A nanobody against a dinitrogenase iron-molybdenum cofactor biosynthesis domain

The surface this nanobody covers runs across several strands, parts of two helices and the adjoining loops of a dinitrogenase iron-molybdenum cofactor biosynthesis domain-containing protein from Desulfosarcina. It mixes exposed backbone with hydrophobic and charged side chains. All structures and binding effects described here are computed predictions, not experimental observations.

Target sequence: MTKIAIPTFRKRVSPVFDTCKHMLVINCKNGSEVGRESIFLDNMTLNERCRIIENLGVTVIICGGISEAFGKILKCVKIELTNGIAGEVEDVLSAYLDGCLDTPKFYMPGFNPNGERK

Starting nanobody: QVQLQESGGGLVQPGGSLRLSCAASGFTDRIASLRWYRQAPGEEREFVAFISLVVDRTNYADSVKGRFTISRDNGKNTLYLQMNSLKPEDTAVYFCVARELYGARSWGQGTQVTVSS

This is the structural model for those sequences.
Amino acid sequence: MTKIAIPTFRKRVSPVFDTCKHMLVINCKNGSEVGRESIFLDNMTLNERCRIIENLGVTVIICGGISEAFGKILKCVKIELTNGIAGEVEDVLSAYLDGCLDTPKFYMPGFNPNGERK
Amino acid sequence: QVQLQESGGGLVQPGGSLRLSCAASGFTDRIASLRWYRQAPGEEREFVAFISLVVDRTNYADSVKGRFTISRDNGKNTLYLQMNSLKPEDTAVYFCVARELYGARSWGQGTQVTVSS
Repeated sequence: MTKIAIPTFRKRVSPVFDTCKHMLVINCKNGSEVGRESIFLDNMTLNERCRIIENLGVTVIICGGISEAFGKILKCVKIELTNGIAGEVEDVLSAYLDGCLDTPKFYMPGFNPNGERK
Repeated sequence: QVQLQESGGGLVQPGGSLRLSCAASGFTDRIASLRWYRQAPGEEREFVAFISLVVDRTNYADSVKGRFTISRDNGKNTLYLQMNSLKPEDTAVYFCVARELYGARSWGQGTQVTVSS
């Protein structure tokens, strides 16, 4: 059982994780979704958000913008983090499961993975 | 730092088989997923096969489905690509790529596969 968290705004990946109000948690078994729940994050500090993620047993996060500070906090938990993602949640989730998320169609405006050292 | 080294490439006739290996070393407990890519001279790099260690799922490019199989040996941190029914269009340098938990990607140096009669 693997739990995937996606910060959301309406039906899209939230542009900002640090202050988003909603997070979708998808339960996966043998590579397939078997359930999901919506988590309300409003007014939580970054440490409180990390604690919820840890307590839920989340091991995958797919998000848009995330601060360096929150990224460092999340590195204290063993999770797969993919940031800089934009798009409809259902499309993003499907692409993640198929290993196709790392394509330009899902990059946030201004995100350039090729501009980083390879 | 995760480090990757490919091996097993070579020259093979059409219809033949090869098994590529990708040995991972260094902080291997940080690997979230592994991929094979390939690149022919003058071409863009092409996705071949994918395996997620986190959600336990595989996927393949349409051009190799049914012919190629991705697998791994947990005890040795070795990724494999079994390539059957090879065609001249499979000729390329094959790269193993690891994506780490926090997004860092590590590439091997590649291994040449040449399919010609």

Residues are numbered sequentially along each chain, not by an antibody scheme. At the start, the nanobody's CDR2 lies against target Thr2, Gly31 and the stretch from Tyr96 to Gly99. CDR3 follows the target from Lys75 to Thr82 and also reaches target Asp102, while CDR1 meets target Glu80 and Gly99. Every replacement is in the nanobody, and each variant is compared with its parent, the best design so far.

1. Serine in place of Asp56, methionine in place of Arg99 and tyrosine in place of Leu101 give a far poorer predicted binder. No reliable placement on the target emerges. Asp56 only grazes the target, but Arg99 forms a salt bridge with target Glu80 and hydrogen bonds to Leu81 and Thr82, which methionine's side chain cannot reproduce. Tyrosine also adds bulk where Leu101 rests on target Lys78 to Glu80. Either change could contribute.

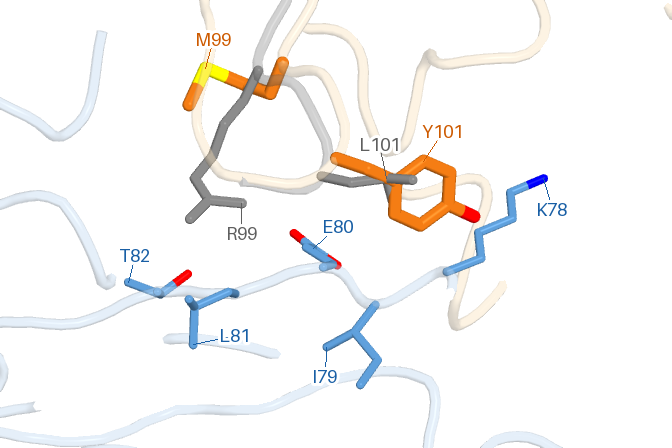
Tyrosine in place of Leu101 and methionine in place of Arg99 beside target Lys78 to Thr82, with old side chains gray, new ones orange and target residues blue. The close-ups each come from a single predicted structure, whose polar contacts are dashed; a bond that most other predictions lack is treated as absent in the text.

2. With serine in place of Arg30 and asparagine in place of Ser52, predicted affinity is higher. Position 30 in CDR1 has no lasting contact either way. In CDR2, Ser52 hardly reaches target Tyr96, whereas the longer asparagine lies against it and forms a hydrogen bond, although nanobody Val55 loses contact with that tyrosine. The amide is a plausible, though not isolated, source of the gain. Both replacements enter the new parent.

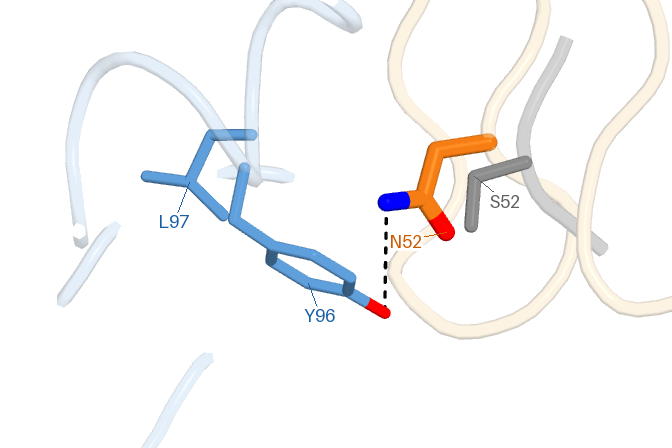
Asparagine in place of Ser52, near target Tyr96 and Leu97.

3. Lysine in place of Val54, proline in place of Arg57 and leucine in place of Tyr102 are computed to be strongly unfavorable. The binding arrangement becomes uncertain. Lysine brings charge to a contact with hydrophobic target Val60, proline cannot keep Arg57's salt bridge to target Asp98, and leucine removes the ring lying on target Lys75 and Leu81.

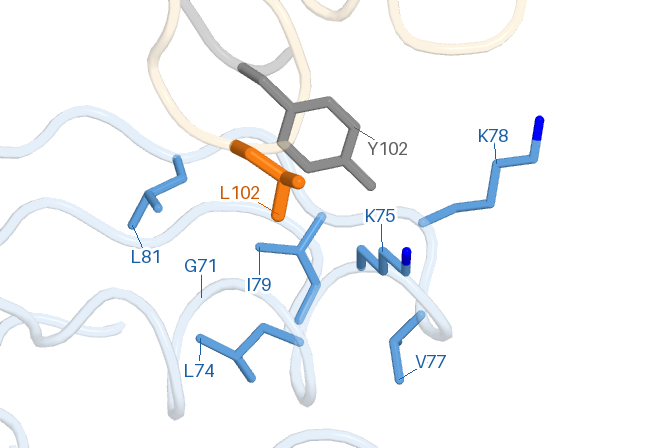
Leucine in place of Tyr102, with target Leu74, Lys75, Val77 and Leu81 among its neighbors.

4. The modelled interaction gets much weaker with tryptophan in place of Val54, glycine in place of Asp56 and lysine in place of Arg99. Position 56 stays peripheral. Lys99 bonds to target Glu80 and Thr82, where this parent's arginine makes only glancing contacts. However, Trp54 meets target Thr59 and Glu80 instead of Val60, the nanobody shifts, and its Leu101 loses a backbone hydrogen bond to target Leu81. The bulky indole may be pushing the partners out of register.

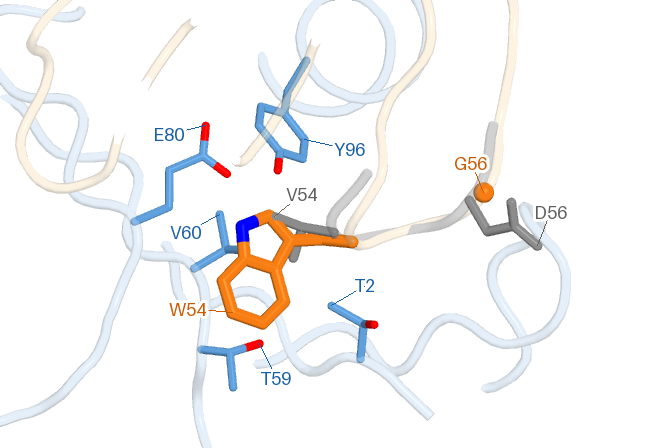
Tryptophan in place of Val54 and glycine in place of Asp56, with target Thr2, Thr59, Val60 and Glu80.

5. Tyrosine in place of Arg57, tyrosine in place of Gly103 and asparagine in place of Arg105 make predicted affinity much lower. The model finds no dependable fit. The arginines pair with target Asp98 and Asp102, respectively, and neutral side chains cannot sustain those salt bridges. A ring at position 103, beside target Leu81, may also cause crowding.

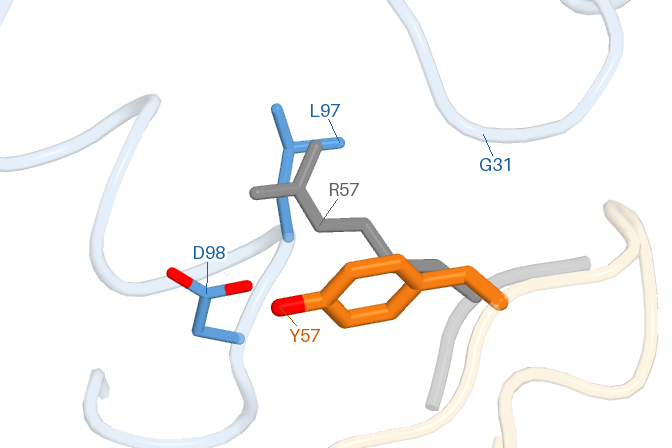
Tyrosine in place of Arg57, overlaid on the parent's pose near target Gly31, Leu97 and Asp98.

6. A variant with tyrosine in place of Phe50, glycine in place of Asn59 and arginine in place of Gly103 is a much poorer predicted binder. Its position on the target is unresolved. In the parent, Phe50 covers target Asp98 and Gly99, and Asn59 hydrogen-bonds to the Asp98 backbone. Glycine removes that amide, while the other replacements add a hydroxyl and a long charged chain, so the cause is ambiguous.

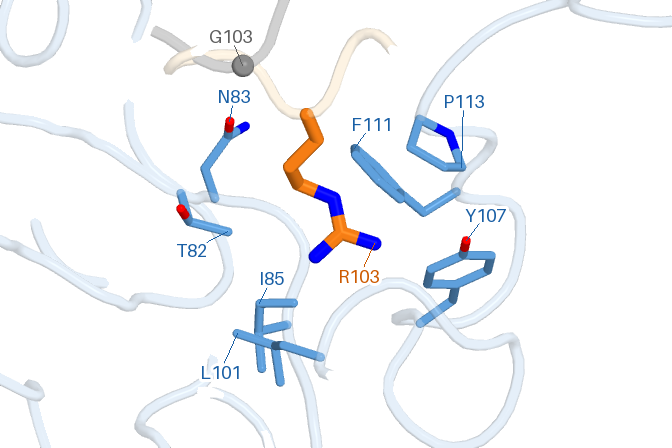
Arginine in place of Gly103, near target Thr82, Asn83, Ile85 and Phe111.

7. Tryptophan in place of Leu101, valine in place of Tyr102 and leucine in place of Gly103 weaken the modelled interaction greatly. Trp101 keeps leucine's contacts, and Leu103 reaches target Thr82. Val102, however, scarcely meets target Lys75 and Leu81 and loses the hydrogen bond to the target Val77 backbone. Nanobody Asn52 also loses its bond to target Tyr96. Extra bulk on either side apparently does not make up for the missing ring.

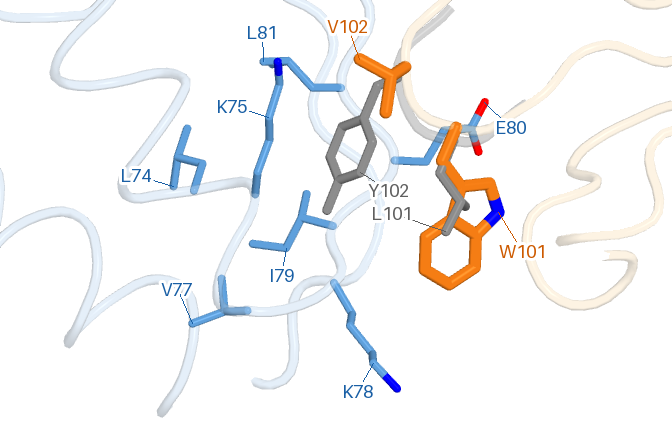
Tryptophan in place of Leu101 and valine in place of Tyr102, along target Lys75 and Val77 to Leu81.

8. Tyrosine in place of Asn52 and leucine in place of Val54 are computed to be very unfavorable. No trustworthy complex results. Both enlarge CDR2 side chains that already touch the target, at Tyr96 and Val60 respectively, which suggests limited room under this loop.

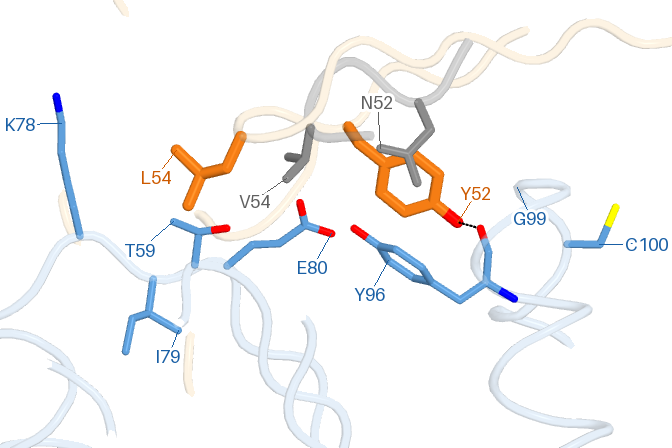
Leucine in place of Val54 and tyrosine in place of Asn52, near target Thr59, Glu80 and Tyr96.

9. Tyrosine in place of Leu34, alanine in place of Val54 and lysine in place of Arg99 yield a far better predicted binder. Position 34 has no persistent target contact, and Lys99 only brushes target Thr82. Ala54 gives up target Val60 but retains its backbone bond to Thr2, and nanobody Val55 gains target Cys28. Nanobody Asn52 now bonds to the backbone of target Tyr96, Tyr102 bonds to target Lys75 instead of Val77, and Leu101 leaves target Ile79. A smaller residue 54 may let CDR2 settle, but the contacts do not clearly explain so large a gain. All three replacements are carried into the new parent.

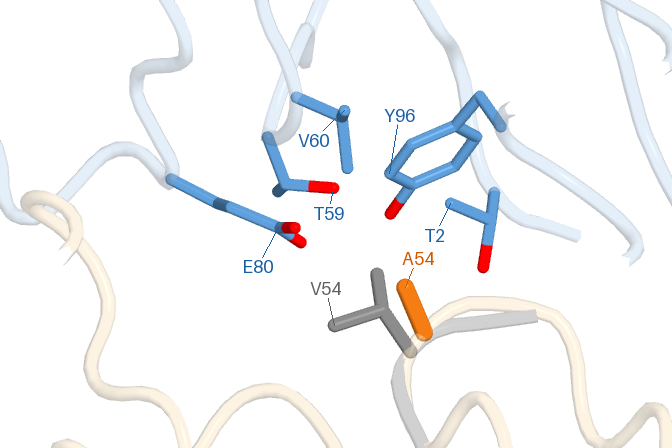
Alanine in place of Val54, with target Thr2, Thr59, Val60, Glu80 and Tyr96.

10. With leucine in place of Val55 and isoleucine in place of Leu101, predicted affinity is far lower. Ile101 keeps the old contacts and adds target Ile79. Leu55 retains target Thr2, Cys28 and Gly31 but loses Leu97, and nanobody Asn52 no longer nestles against target Tyr96, though it still forms a hydrogen bond there. The longer residue 55 may disturb how CDR2 sits.

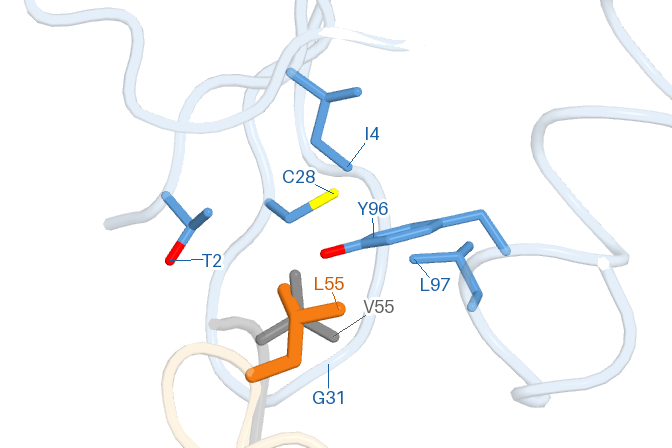
Leucine in place of Val55, among target Thr2, Ile4, Cys28, Gly31 and Leu97.

11. Glycine in place of Phe50 and histidine in place of Asn52 leave the modelled interaction much weaker. The nanobody cannot be placed with certainty. Glycine strips away the ring covering target Asp98 and Gly99, and histidine may not reproduce the amide's bond to the target Tyr96 backbone.

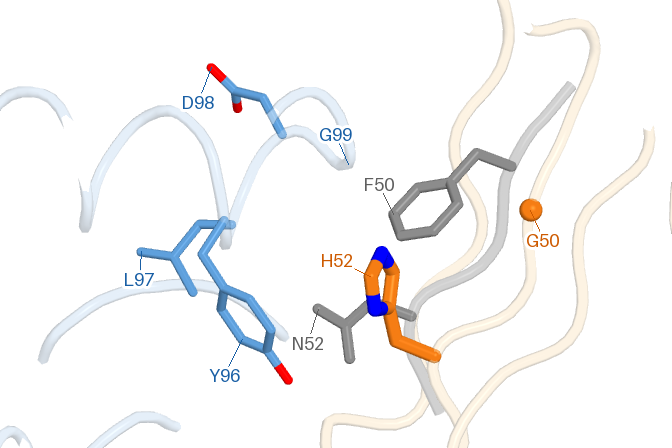
Histidine in place of Asn52 and glycine in place of Phe50, beside target Tyr96 to Gly99.

12. Tyrosine in place of Phe50 and glutamine in place of Leu101 produce a much poorer predicted binder. Tyr50 keeps the ring contacts and bonds to the target Tyr96 backbone, but nanobody Asn52 loses its own bond there, so the hydroxyl may merely displace an existing partner. Gln101 holds the backbone bond to target Leu81 but loses target Lys78, whose aliphatic stem probably suits leucine better.

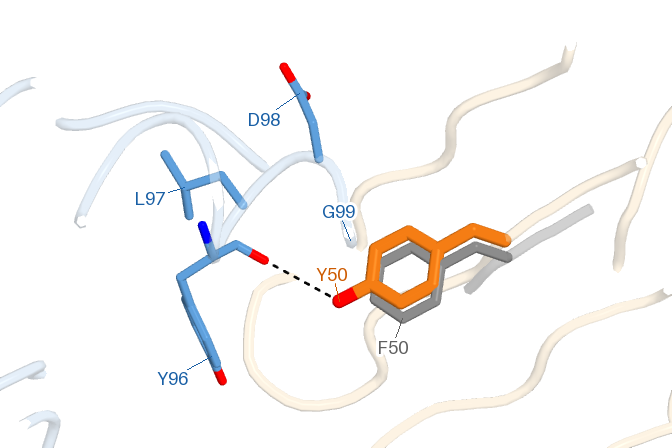
Tyrosine in place of Phe50, next to target Tyr96 to Gly99.

13. Predicted affinity is much lower with valine in place of Arg57 and threonine in place of Tyr102. Val57 still touches target Gly31 and Leu97, but the Gly31 hydrogen bond and Asp98 salt bridge disappear. Thr102 loses the bond to target Lys75 and hardly reaches it or Leu81. Both shorter side chains give up contacts, and either loss could matter.

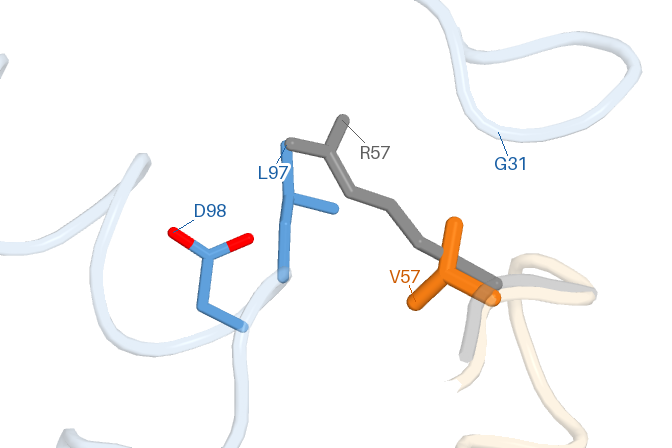
Valine in place of Arg57, with target Gly31, Leu97 and Asp98.

14. Phenylalanine in place of Tyr102 and tyrosine in place of Arg105 leave predicted affinity essentially unchanged. Phe102 stays against target Lys75 and Leu81 without the hydrogen bond. Tyr105 exchanges the salt bridge to target Asp102 for a hydrogen bond and touches target Glu116. Unless the effects cancel, the ring at 102 matters more than its hydroxyl, and the charge at 105 is dispensable. The parent is retained.

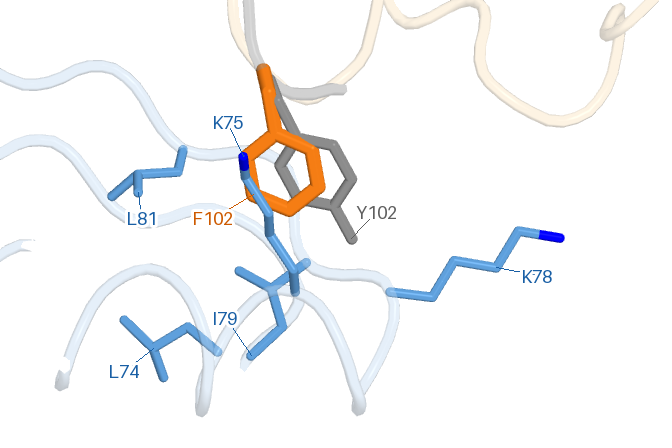
Phenylalanine in place of Tyr102, near target Leu74, Lys75 and Leu81.

15. Threonine in place of Ala32, threonine in place of Asn52 and tyrosine in place of Arg105 are computed to be highly unfavorable. The docking is indeterminate. Since Tyr105 is tolerated in variant 14, suspicion falls on the threonines: one may crowd target Glu80, where Ala32 rests, and the other may fall short of the target Tyr96 backbone.

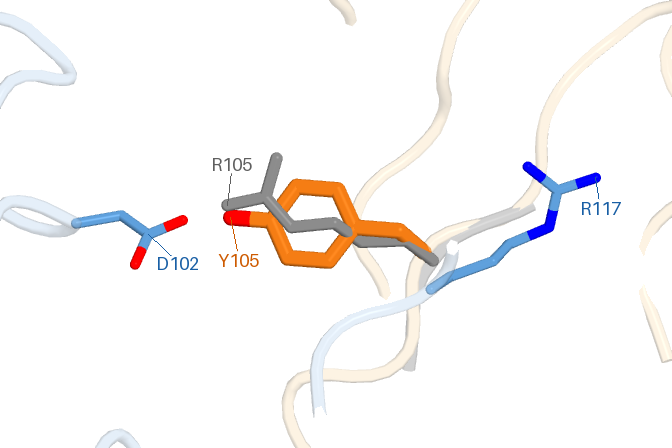
Tyrosine in place of Arg105, superimposed on the parent's pose by target Asp102 and Arg117.

16. The modelled interaction gets far weaker with phenylalanine in place of Val55, isoleucine in place of Arg57 and lysine in place of Gly103. No convincing binding mode appears. Phenylalanine may overfill valine's space among target Thr2, Cys28 and Leu97, isoleucine cannot pair with target Asp98, and lysine adds bulk near target Leu81.

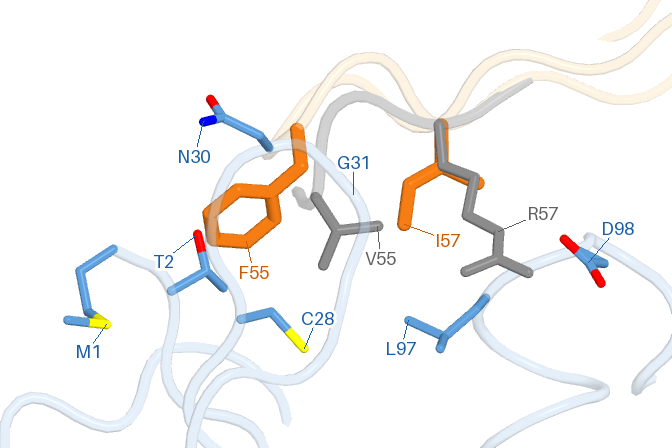
Phenylalanine in place of Val55 and isoleucine in place of Arg57, laid onto the parent's pose near target Thr2, Cys28, Gly31, Leu97 and Asp98.

17. Histidine in place of Arg35 and leucine in place of Lys99 give a far poorer predicted binder. His35 preserves the hydrogen bond to the target Gly99 backbone, and Leu99 loses only a faint touch on target Thr82. These contacts do not account for the drop. Losing positive charge near an acidic surface is one possibility.

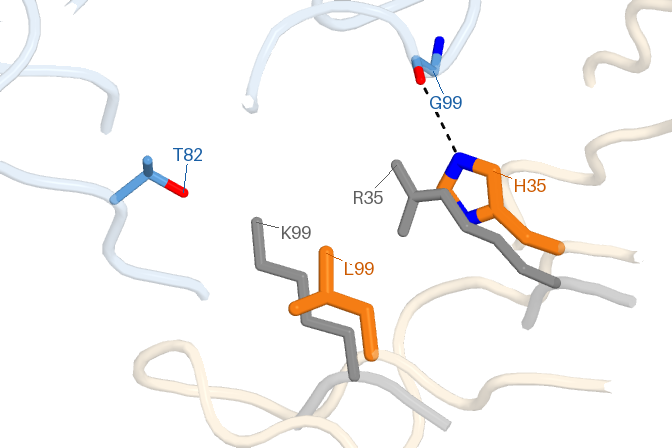
Histidine in place of Arg35 and leucine in place of Lys99, with target Thr82 and Gly99.

18. With threonine in place of Ala54, phenylalanine in place of Leu101 and tyrosine in place of Arg105, predicted affinity is lower. Thr54 adds contact with target Val60 and a hydrogen bond to Glu80, Phe101 matches leucine's contacts, and Tyr105 hydrogen-bonds to target Asp102 in lieu of the salt bridge. The contacts offer no clear explanation, though greater bulk at 54 or 101 may carry a cost.

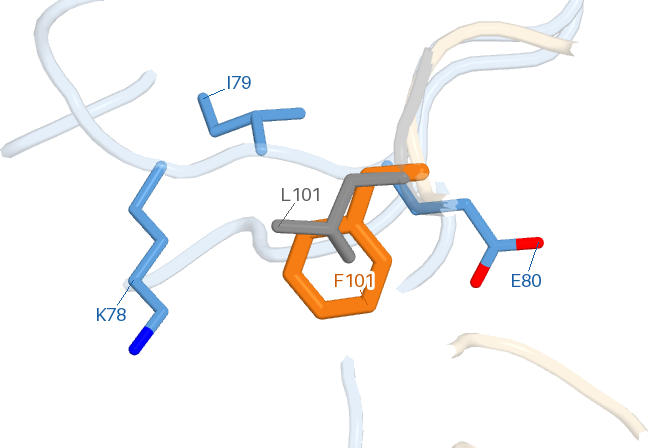
Phenylalanine in place of Leu101, against target Lys78, Ile79 and Glu80.

19. Methionine in place of Phe50, asparagine in place of Arg57 and isoleucine in place of Leu101 are computed to be strongly unfavorable. The complex is poorly defined. The variant lacks both the ring and the positive charge that meet target Asp98, and it changes the side-chain branching beside target Lys78 and Glu80.

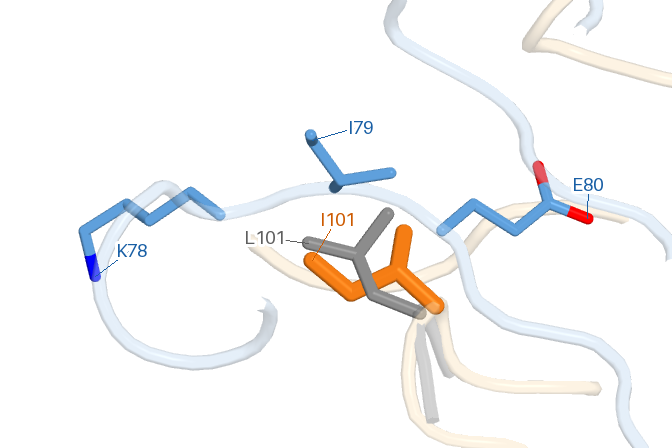
Isoleucine in place of Leu101, alongside target Lys78, Ile79 and Glu80.

The best design overall is variant 9, a far better predicted binder than the start, with a confidently modelled interface. It carries Ser30, Tyr34, Asn52, Ala54 and Lys99.

Final nanobody: QVQLQESGGGLVQPGGSLRLSCAASGFTDSIASYRWYRQAPGEEREFVAFINLAVDRTNYADSVKGRFTISRDNGKNTLYLQMNSLKPEDTAVYFCVAKELYGARSWGQGTQVTVSS

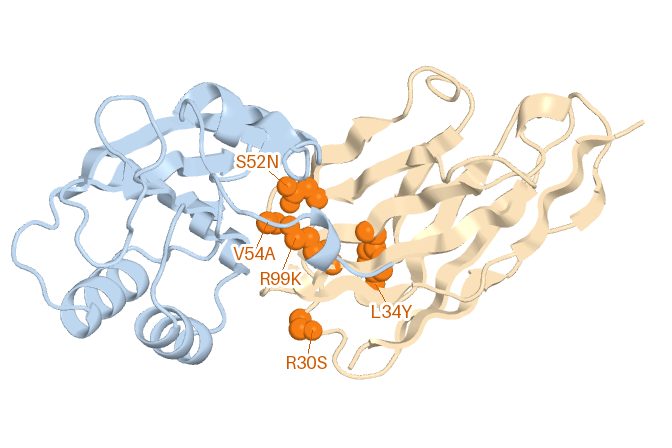
The whole final complex, with the target pale blue, the nanobody pale orange and side chains that differ from the start as orange spheres.

Because every variant combines replacements, the preferences at single positions are inferences. In CDR2, the predictions favor a close fit: phenylalanine at 50 over target Asp98 and Gly99, asparagine at 52 for the target Tyr96 backbone, a small residue at 54 beside target Thr2, and valine at 55 against target Cys28 and Leu97. Arg57 and Asn59 supply charge and hydrogen bonding around target Asp98. In CDR1, the favored design keeps a small Ala32 against target Glu80 and Arg35 bonded to target Gly99.

In CDR3, the predictions favor leucine at 101, its backbone paired with target Leu81, and an aromatic ring at 102 over target Lys75 and Leu81. A positive residue at 99 and glycine at 103 are the safer choices, while 105 appears to accept arginine or tyrosine opposite target Asp102. The changes to avoid, on these predictions, are extra bulk at 52, 54, 55 or 103, loss of the ring at 50 or 102, and removal of the positive charge at 57.